Student: A loop arginine, approached by both chains of an antibody Fv, marks this site on the bacterial ribonuclease VapC.

The target sequence is MDAFDADVLIYAAVPGHPLGSPVRALLAASEPGVPAGIGSTLLLPELLIKPVRTENVGEVQQLTALVARLDLLPCDAATARLAVALGARYALRAADAVHLATAVHARAERFVTNNRKDFPETIGEIAITYPDRLSPPS

The starting Fv is VH: EVQLVQSGAEVKKPGASVKVSCKASGYTFTNHAIHWVRQAPGQGLEWIGGIRPVVGQTFYRRKFQGRVTMTADTSTSTVYMELSSLRSEDTAVYYCARSLNYRDPRGYWGQGTLVTVSS VL: DVQVTQSPSSLSASVGDRVTITCRSSESVNFLTPNIYFSWYLHKPGKAPQLLIYEASKRASGVPDRFSGSGSGTDFTLTISSLQPEDFATYYCQQEKFNRWTFGQGTKVEIK

Here is the predicted structure of the unmutated complex.
């Protein structure tokens, strides 16, 4: 089960983006009615505030369609406490800590992000995977 | 239905290696980690380690680090556990077990594989 | 590494008895580590272990309601409210912290 950071979904929403193509392929590979993966409900404000404010209707539609492929999990009290622990351990900003904690708390196998600086592969609680390391689906 | 089917019993001499397979079916193989647990005669359950098939990442109990290797073949939905430099105390029944997650919290175990290490 | 101490190591009981088995983890759950998963397994010779309880208190599918789990922090309990003939087995607690599993040493429940 895959969990997604906001940055890779932004890439997936940009037509022709070289890091977006493998993410779009991953999101498209799941069966109808089965979520392609998970993410935090925080993805909604993080992805959508700017395109809504700037009236970019096309970007809103594309991001909404991508997020609809995911099962979005709330930042409940347990996830928030885990976010404190992970954020302190790995020096993460609050939003990044919430995304990682959501993935770990749900027991996802892989966290897909392009934020190499804040999410190095040395994070041991979950497998960190960058979009340039994703294989196209068969 | 979810099934984990393990390879058959093995008899080995001290110093040899053994490779046990665990074939998964009935679910999306990359959605769960696979763990290995053993039980020596008269002993309790002992965790050996596990693997994330989606990326091939492994995590081993410190006691087994350097002697155990786990691999996954996504094309056959099969996990392998290889234990090297066998000793008589490695005689045990070896189980594979699927991890739980929020979507599927059910416990599935293989039938077990007896490995006997004797001179 | 986490250590999990299970007690008793064995007990004798009769059909209909209430049985209580306890486990203690060497690592305390504090408010920053609420995601330690605690499970209970039943194990009979020649069979794979069977999950009874997950997340400390949730019964696995098909497990009778006479089995219950409770606990928090470092202390966890399995209770069998009325022991049945099929319940004579060895019971293990198991802690998962992220991807790492730790089993208690087991409790053998024998017929009196």
């Amino acid at each position: 089960m895959d969990a997604f950071d906001a940055d890779v979904l932004i890439y997936a929403a940009v037509p022709g983006h070289p890091l977006g193509s493998p993410v779009r392929a991953l999101l498209a590979a799941s069966e109808p009615g089965v979520p392609a993966g998970i993410g935090s409900t925080l993805l909604l404000p993080e992805l959508l505030i700017k395109p809504v404010r700037t009236e970019n209707v096309g970007e809103v539609q594309q991001l909404t369609a991508l997020v609809a492929r995911l099962d979005l999990l709330p930042c409940d009290a347990a996830t928030a406490r885990l976010a404190v622990a992970l954020g302190a351990r790995y020096a993460l900003r609050a939003a990044d800590a919430v995304h990682l904690a959501t993935a770990v708390h749900a027991r996802a196998e892989r966290f897909v992000t392009n934020n190499r600086k804040d999410f190095p592969e040395t994070i041991g609680e979950i497998a960190i995977t960058y979009p340039d390391r994703l294989s196209p689906p068969s | 239905e979810v099934q984990l089917v393990q390879s058959g019993a093995e008899v080995k001499k001290p110093g040899a290696s053994v490779k046990v397979s665990c074939k998964a079916s009935g679910y999306t193989f990359t959605n769960h980690a696979i763990h290995w647990v053993r039980q020596a005669p008269g002993q309790g359950l002992e965790w050996i380690g596990g693997i994330r098939p989606v990326v091939g990442q492994t995590f081993y109990r410190r006691k087994f680090q350097g002697r155990v290797t786990m691999t996954a073949d996504t094309s056959t939905s099969t996990v392998y556990m290889e234990l090297s430099s066998l000793r008589s105390e490695d005689t045990a029944v070896y189980y594979c077990a699927r991890s739980l997650n929020y979507r599927d919290p059910r416990g599935y175990w293989g039938q077990g594989t007896l490995v006997t290490v004797s001179s | 590494d986490v250590q999990v101490t299970q007690s008793p190591s064995s007990l004798s009981a009769s059909v209909g008895d209430r049985v209580t088995i306890t486990c203690r983890s060497s690592e305390s759950v504090n408010f920053l580590t609420p995601n330690i998963y605690f499970s209970w397994y039943l194990h009979k010779p020649g069979k794979a272990p069977q999950l009874l309880i997950y997340e400390a208190s949730k019964r696995a599918s098909g497990v009778p309601d006479r089995f219950s789990g409770s606990g928090s922090g470092t202390d966890f309990t399995l209770t069998i409210s009325s022991l049945q003939p099929e319940d004579f087995a060895t019971y293990y607690c198991q802690q998962e912290k992220f991807n790492r599993w730790t089993f208690g040493q087991g409790t053998k429940v024998e017929i009196k």

How should I read the comparisons?

Tutor: Every structure and every change in binding here is computed, not measured. Numbering runs sequentially along each chain. Binder residues carry HC or LC, for heavy or light chain, while unlabelled ones, like that arginine, R107, are the target's. Each variant is made from, and compared with, the best design so far, the reference.

Student: What does HC Y102L do?

Tutor: Predicted affinity falls sharply. HC Y102, in CDR-H3, lies against L73 and A106, with a backbone hydrogen bond to A106. Leucine could make that bond too, so the ring probably matters, though the variant has no reliable pose to inspect.

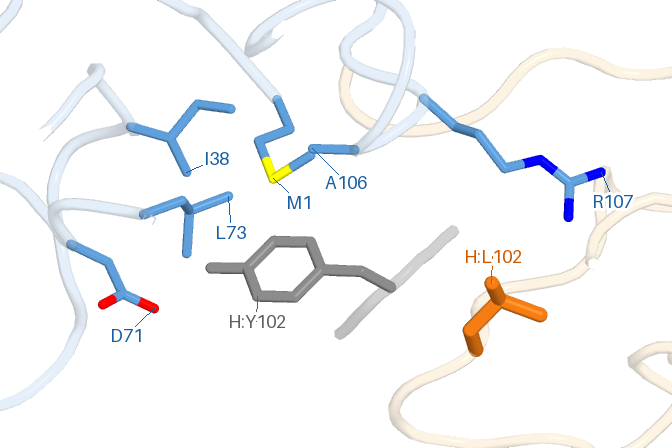
HC Y102L laid onto the reference pose near L73 and A106, with the old side chain gray, the new one orange and target residues blue. The close-ups each come from a single predicted structure, whose polar contacts are dashed; only those that persist from model to model count as bonds in the text.

Student: And LC N35D, in CDR-L1?

Tutor: It ranks about the same, so the reference stands. The asparagine hydrogen-bonds to H105, whereas aspartate only grazes L82. A new contact between LC F31 and V84 may compensate.

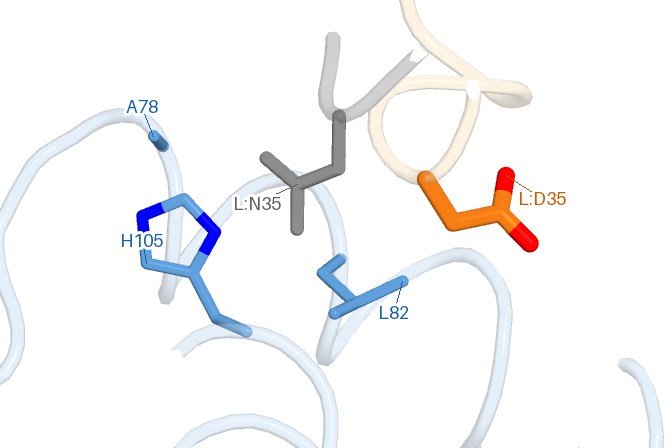
LC N35D beside A78, L82 and H105.

Student: What about HC R52K, in CDR-H2?

Tutor: That brings a large predicted loss. The arginine forms a salt bridge with E109 and hydrogen-bonds to the E125 backbone; with lysine, the binder cannot be placed confidently. Charge alone seems insufficient, perhaps because arginine's branched tip can span both partners.

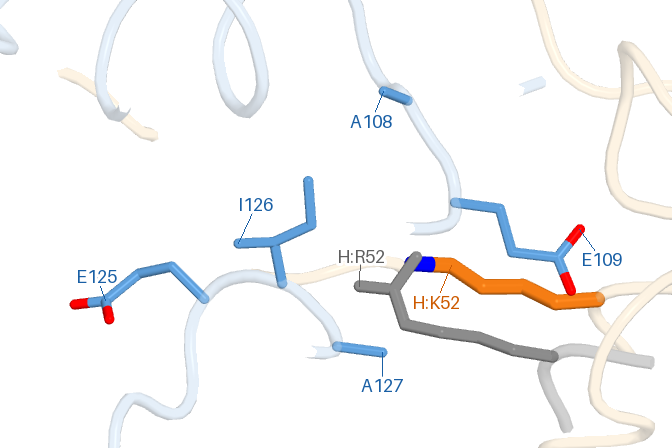
HC R52K near E109 and E125.

Student: How does HC Q57W fare, in the same loop?

Tutor: It ranks lower. Glutamine just brushes A127, while tryptophan covers G124, I126 and A127. Despite further new contacts, HC A33 loses its backbone bond to E109 and LC L32 leaves V84, suggesting that the bulk disturbs the fit.

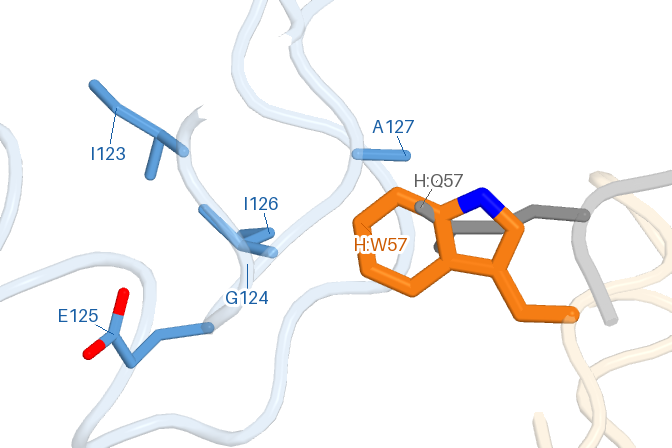
HC Q57W with G124, I126 and A127.

Student: What happens with LC Y37F?

Tutor: Predicted affinity rises, making this the reference. Removing the hydroxyl costs a hydrogen bond to the H105 backbone, but this CDR-L1 ring now rests against both H105 and R107. It may settle more comfortably without a polar group to satisfy.

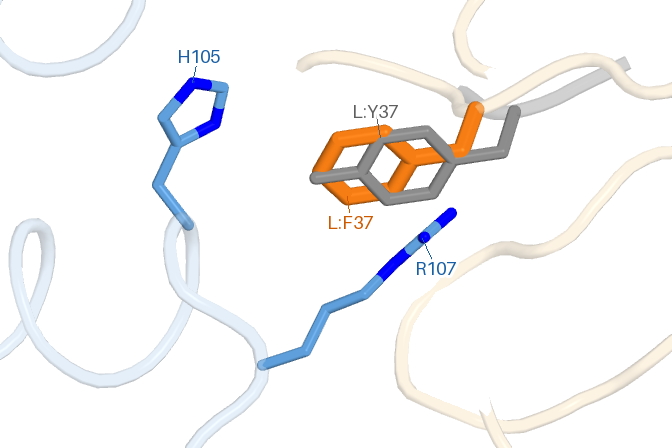
LC Y37F beside H105 and R107.

Student: And LC N35D on this background?

Tutor: Now it gives a predicted gain and is kept. In this reference the asparagine only skims L82 and H105, while aspartate forms a salt bridge with R81. The LC L32 backbone also bonds to R81, and LC T33 and LC F37 meet L82. Apparently LC Y37F changes what this loop can reach.

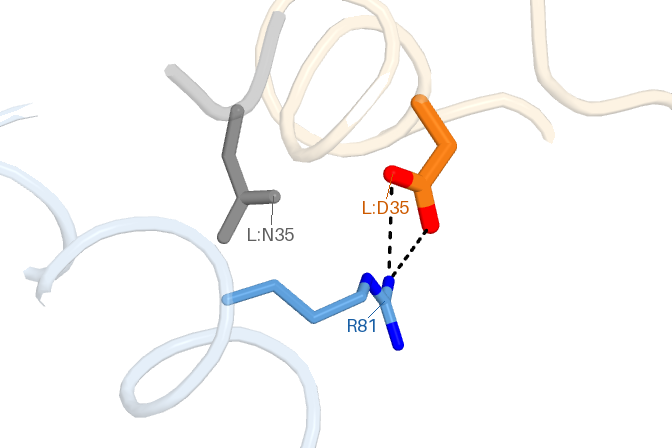
LC N35D near R81, with the old binder laid onto the new pose.

Student: What of HC L100I, in CDR-H3?

Tutor: It ranks higher and becomes the reference. Both isomers lie against R107, so the contacts don't explain the difference.

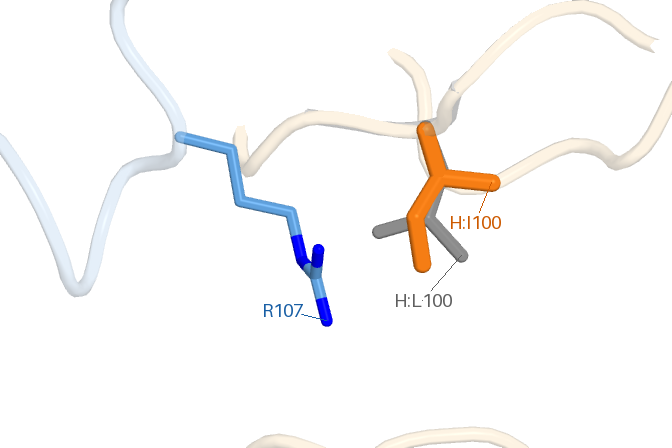
HC L100I next to R107.

Student: And its neighbor, HC S99Y?

Tutor: By the model, that variant is less likely to bind. Serine scarcely reaches E109; tyrosine leans on R107 and hydrogen-bonds to it. R107 then leaves HC I100 and trades its salt bridge with LC E96 for one with LC E55, possibly a poor exchange.

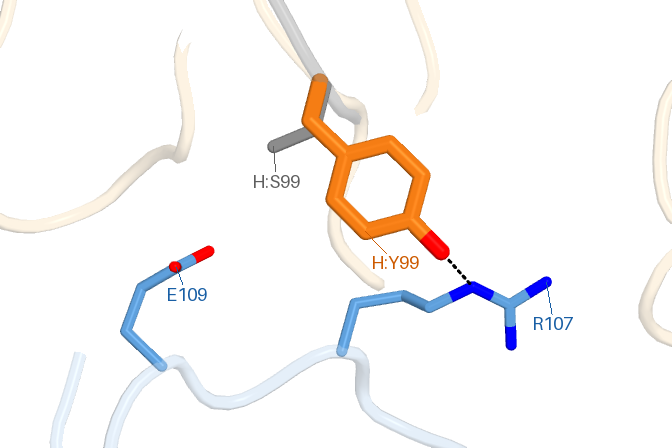
HC S99Y with R107 and E109.

Student: Suppose HC A33Y, HC S99L, HC Y102V and LC E96A come together?

Tutor: Predicted affinity falls steeply, and no dependable pose emerges. In the reference, the HC A33 backbone bonds to E109, which HC S99 grazes; HC Y102 nestles among M1, I38, D71, L73 and A106; and LC E96 pairs with R107. Losing the ring and the acid plausibly hurts, but no swap is isolated.

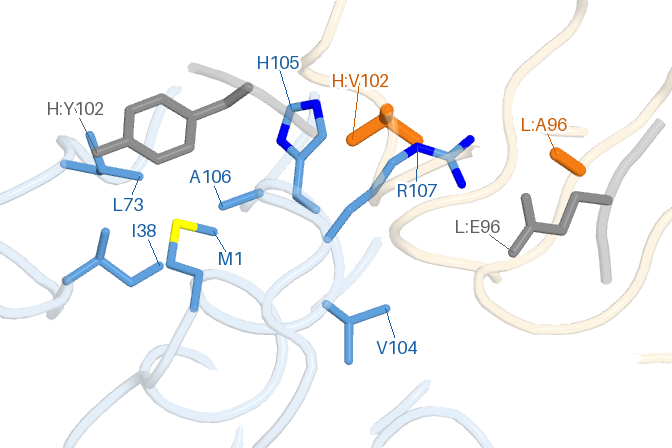
HC Y102V and LC E96A laid onto the reference pose near I38, L73, A106 and R107.

Student: How about HC R52G, HC N101R, LC T33V and LC F98V?

Tutor: That combination ranks far lower. The pose shifts, and HC G52 lacks the arginine's bonds to E109 and E125. LC V33 loses L82 and LC V98 loses R89, while HC R101 exchanges contact with R107 for a bond to the A106 backbone. Any of these could contribute.

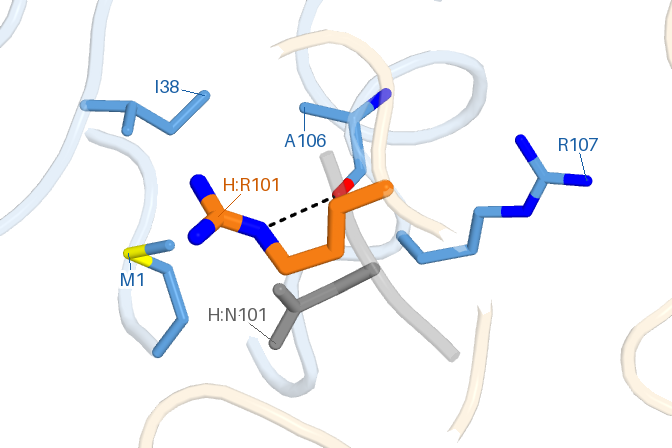
HC N101R among M1, I38, A106 and R107.

Student: And HC T58P, HC S99Y, HC P105K and LC N30D?

Tutor: Together they yield a predicted gain, and all carry forward. LC N30 hardly meets A85, but the aspartate forms a salt bridge with R89. HC Y99 rests on R107, this time without hydrogen-bonding to it or displacing LC E96. HC positions 58 and 105 make no lasting target contact before or after. The new bridge is a plausible cause, but the credit belongs to the group.

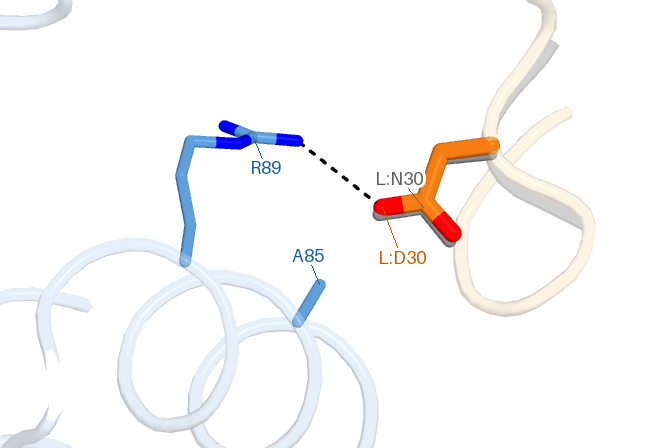
LC N30D beside A85 and R89.

Student: What does HC H32K do, in CDR-H1?

Tutor: The predicted loss is large. Histidine lightly touches E109, whereas lysine bonds to the backbones of A106 and R107. Meanwhile HC N31 loses its hydrogen bonds to M1, and HC R52 its bridge to E109, which likely outweighs the additions.

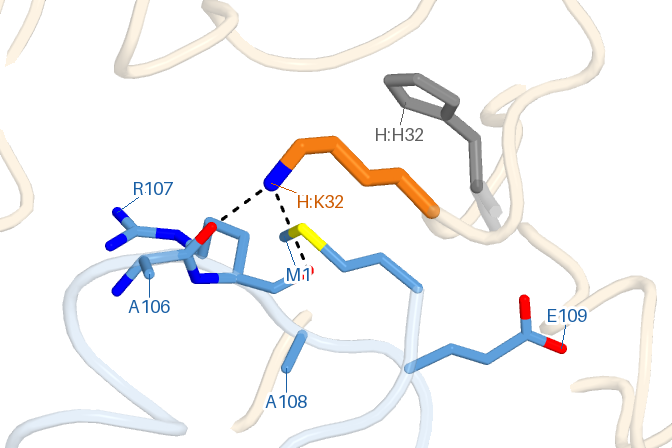
HC H32K near M1, A106, R107 and E109.

Student: And next door, HC A33H?

Tutor: Predicted affinity is essentially unchanged, so alanine stays. Histidine keeps the backbone bond to E109 and adds hydrogen bonding and packing there. However, HC V54 leaves E109 and HC R103 loses a salt bridge with D71, perhaps cancelling any benefit.

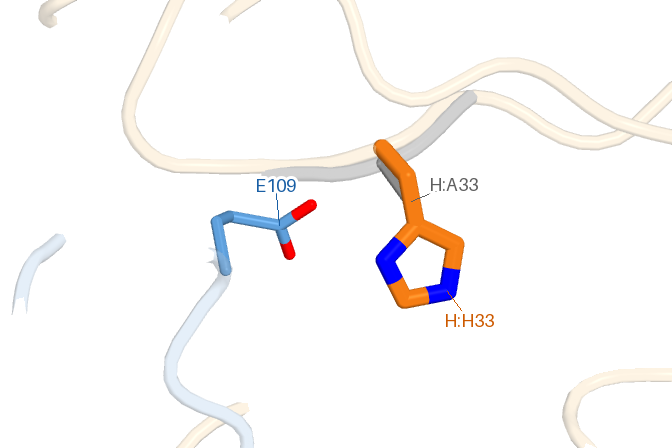
HC A33H beside E109.

Student: What about LC E55D, in CDR-L2?

Tutor: The model makes it less likely to bind. Glutamate hydrogen-bonds to H105, and aspartate seems too short, only skirting H105 and R107. The links from LC L32 and LC D35 to R81 also disappear.

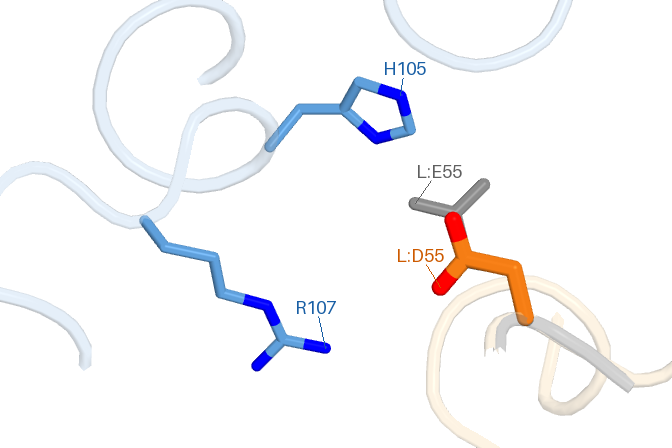
LC E55D with H105 and R107.

Student: How do HC N31S, HC V54G, HC N101T and LC F37Y fare together?

Tutor: They rank much lower. HC S31 loses a hydrogen bond to M1, and HC G54 gives up packing against E109 and R110 for a backbone bond to E109. HC T101 and LC Y37 both lose R107, and HC R52 loses its bonds to E109 and E125. The blame can't be divided among the swaps.

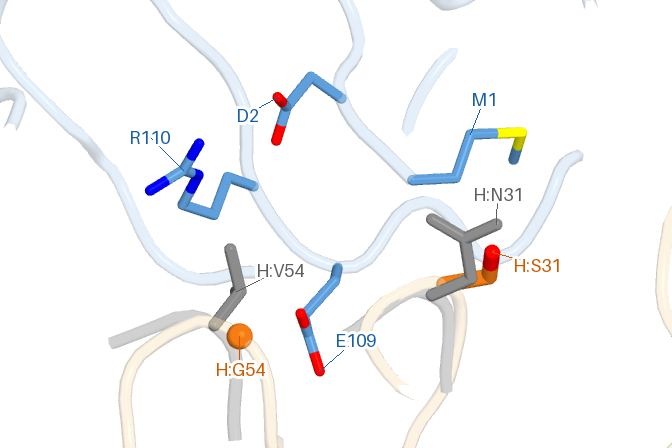
HC N31S and HC V54G near M1, D2, E109 and R110.

Student: And HC N101W?

Tutor: The ranking holds about level, and the swap is not kept. Tryptophan retains the asparagine's contact with R107 and adds M1, but HC Y102 loses M1, so the larger ring may mostly redistribute contacts.

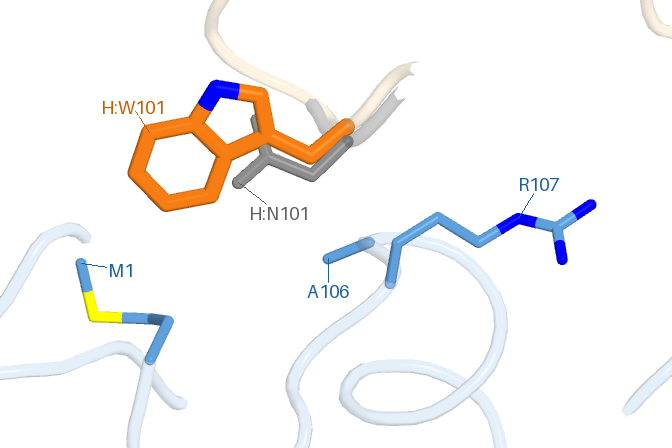
HC N101W beside M1, A106 and R107.

Student: Which design comes out best overall?

Tutor: The one carrying HC T58P, HC S99Y, HC L100I, HC P105K, LC N30D, LC N35D and LC Y37F. It ranks far above the start, with a confidently predicted interface.

Its sequence is VH: EVQLVQSGAEVKKPGASVKVSCKASGYTFTNHAIHWVRQAPGQGLEWIGGIRPVVGQPFYRRKFQGRVTMTADTSTSTVYMELSSLRSEDTAVYYCARYINYRDKRGYWGQGTLVTVSS VL: DVQVTQSPSSLSASVGDRVTITCRSSESVDFLTPDIFFSWYLHKPGKAPQLLIYEASKRASGVPDRFSGSGSGTDFTLTISSLQPEDFATYYCQQEKFNRWTFGQGTKVEIK

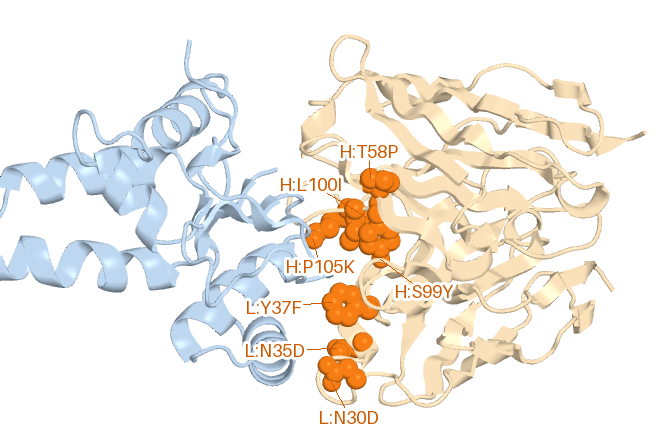
The final complex, with the target pale blue, the binder pale orange and side chains that differ from the start as orange spheres.

Student: So what does this target want from a binder?

Tutor: The predictions favor tyrosine at HC 102, against I38, L73 and A106 and hydrogen-bonded to D71, and arginine at HC 52, spanning E109 and the E125 backbone. They favor phenylalanine at LC 37 and, alongside it, aspartate at LC 35 facing R81. Aspartate at LC 30 facing R89 fits that pattern, though its support comes from a combined variant. LC 55 does better with glutamate's reach toward H105, and HC 100 with isoleucine. In the best model, R107 pairs with LC E96 and is flanked by aromatic rings, while HC N31 holds M1.

The predictions argue against a smaller aliphatic residue at HC 102, lysine at HC 52 or HC 32, and tryptophan at HC 57. Added contacts tend to bring no predicted gain when they displace existing bonds to E109, and a swap's value can change with its neighbors.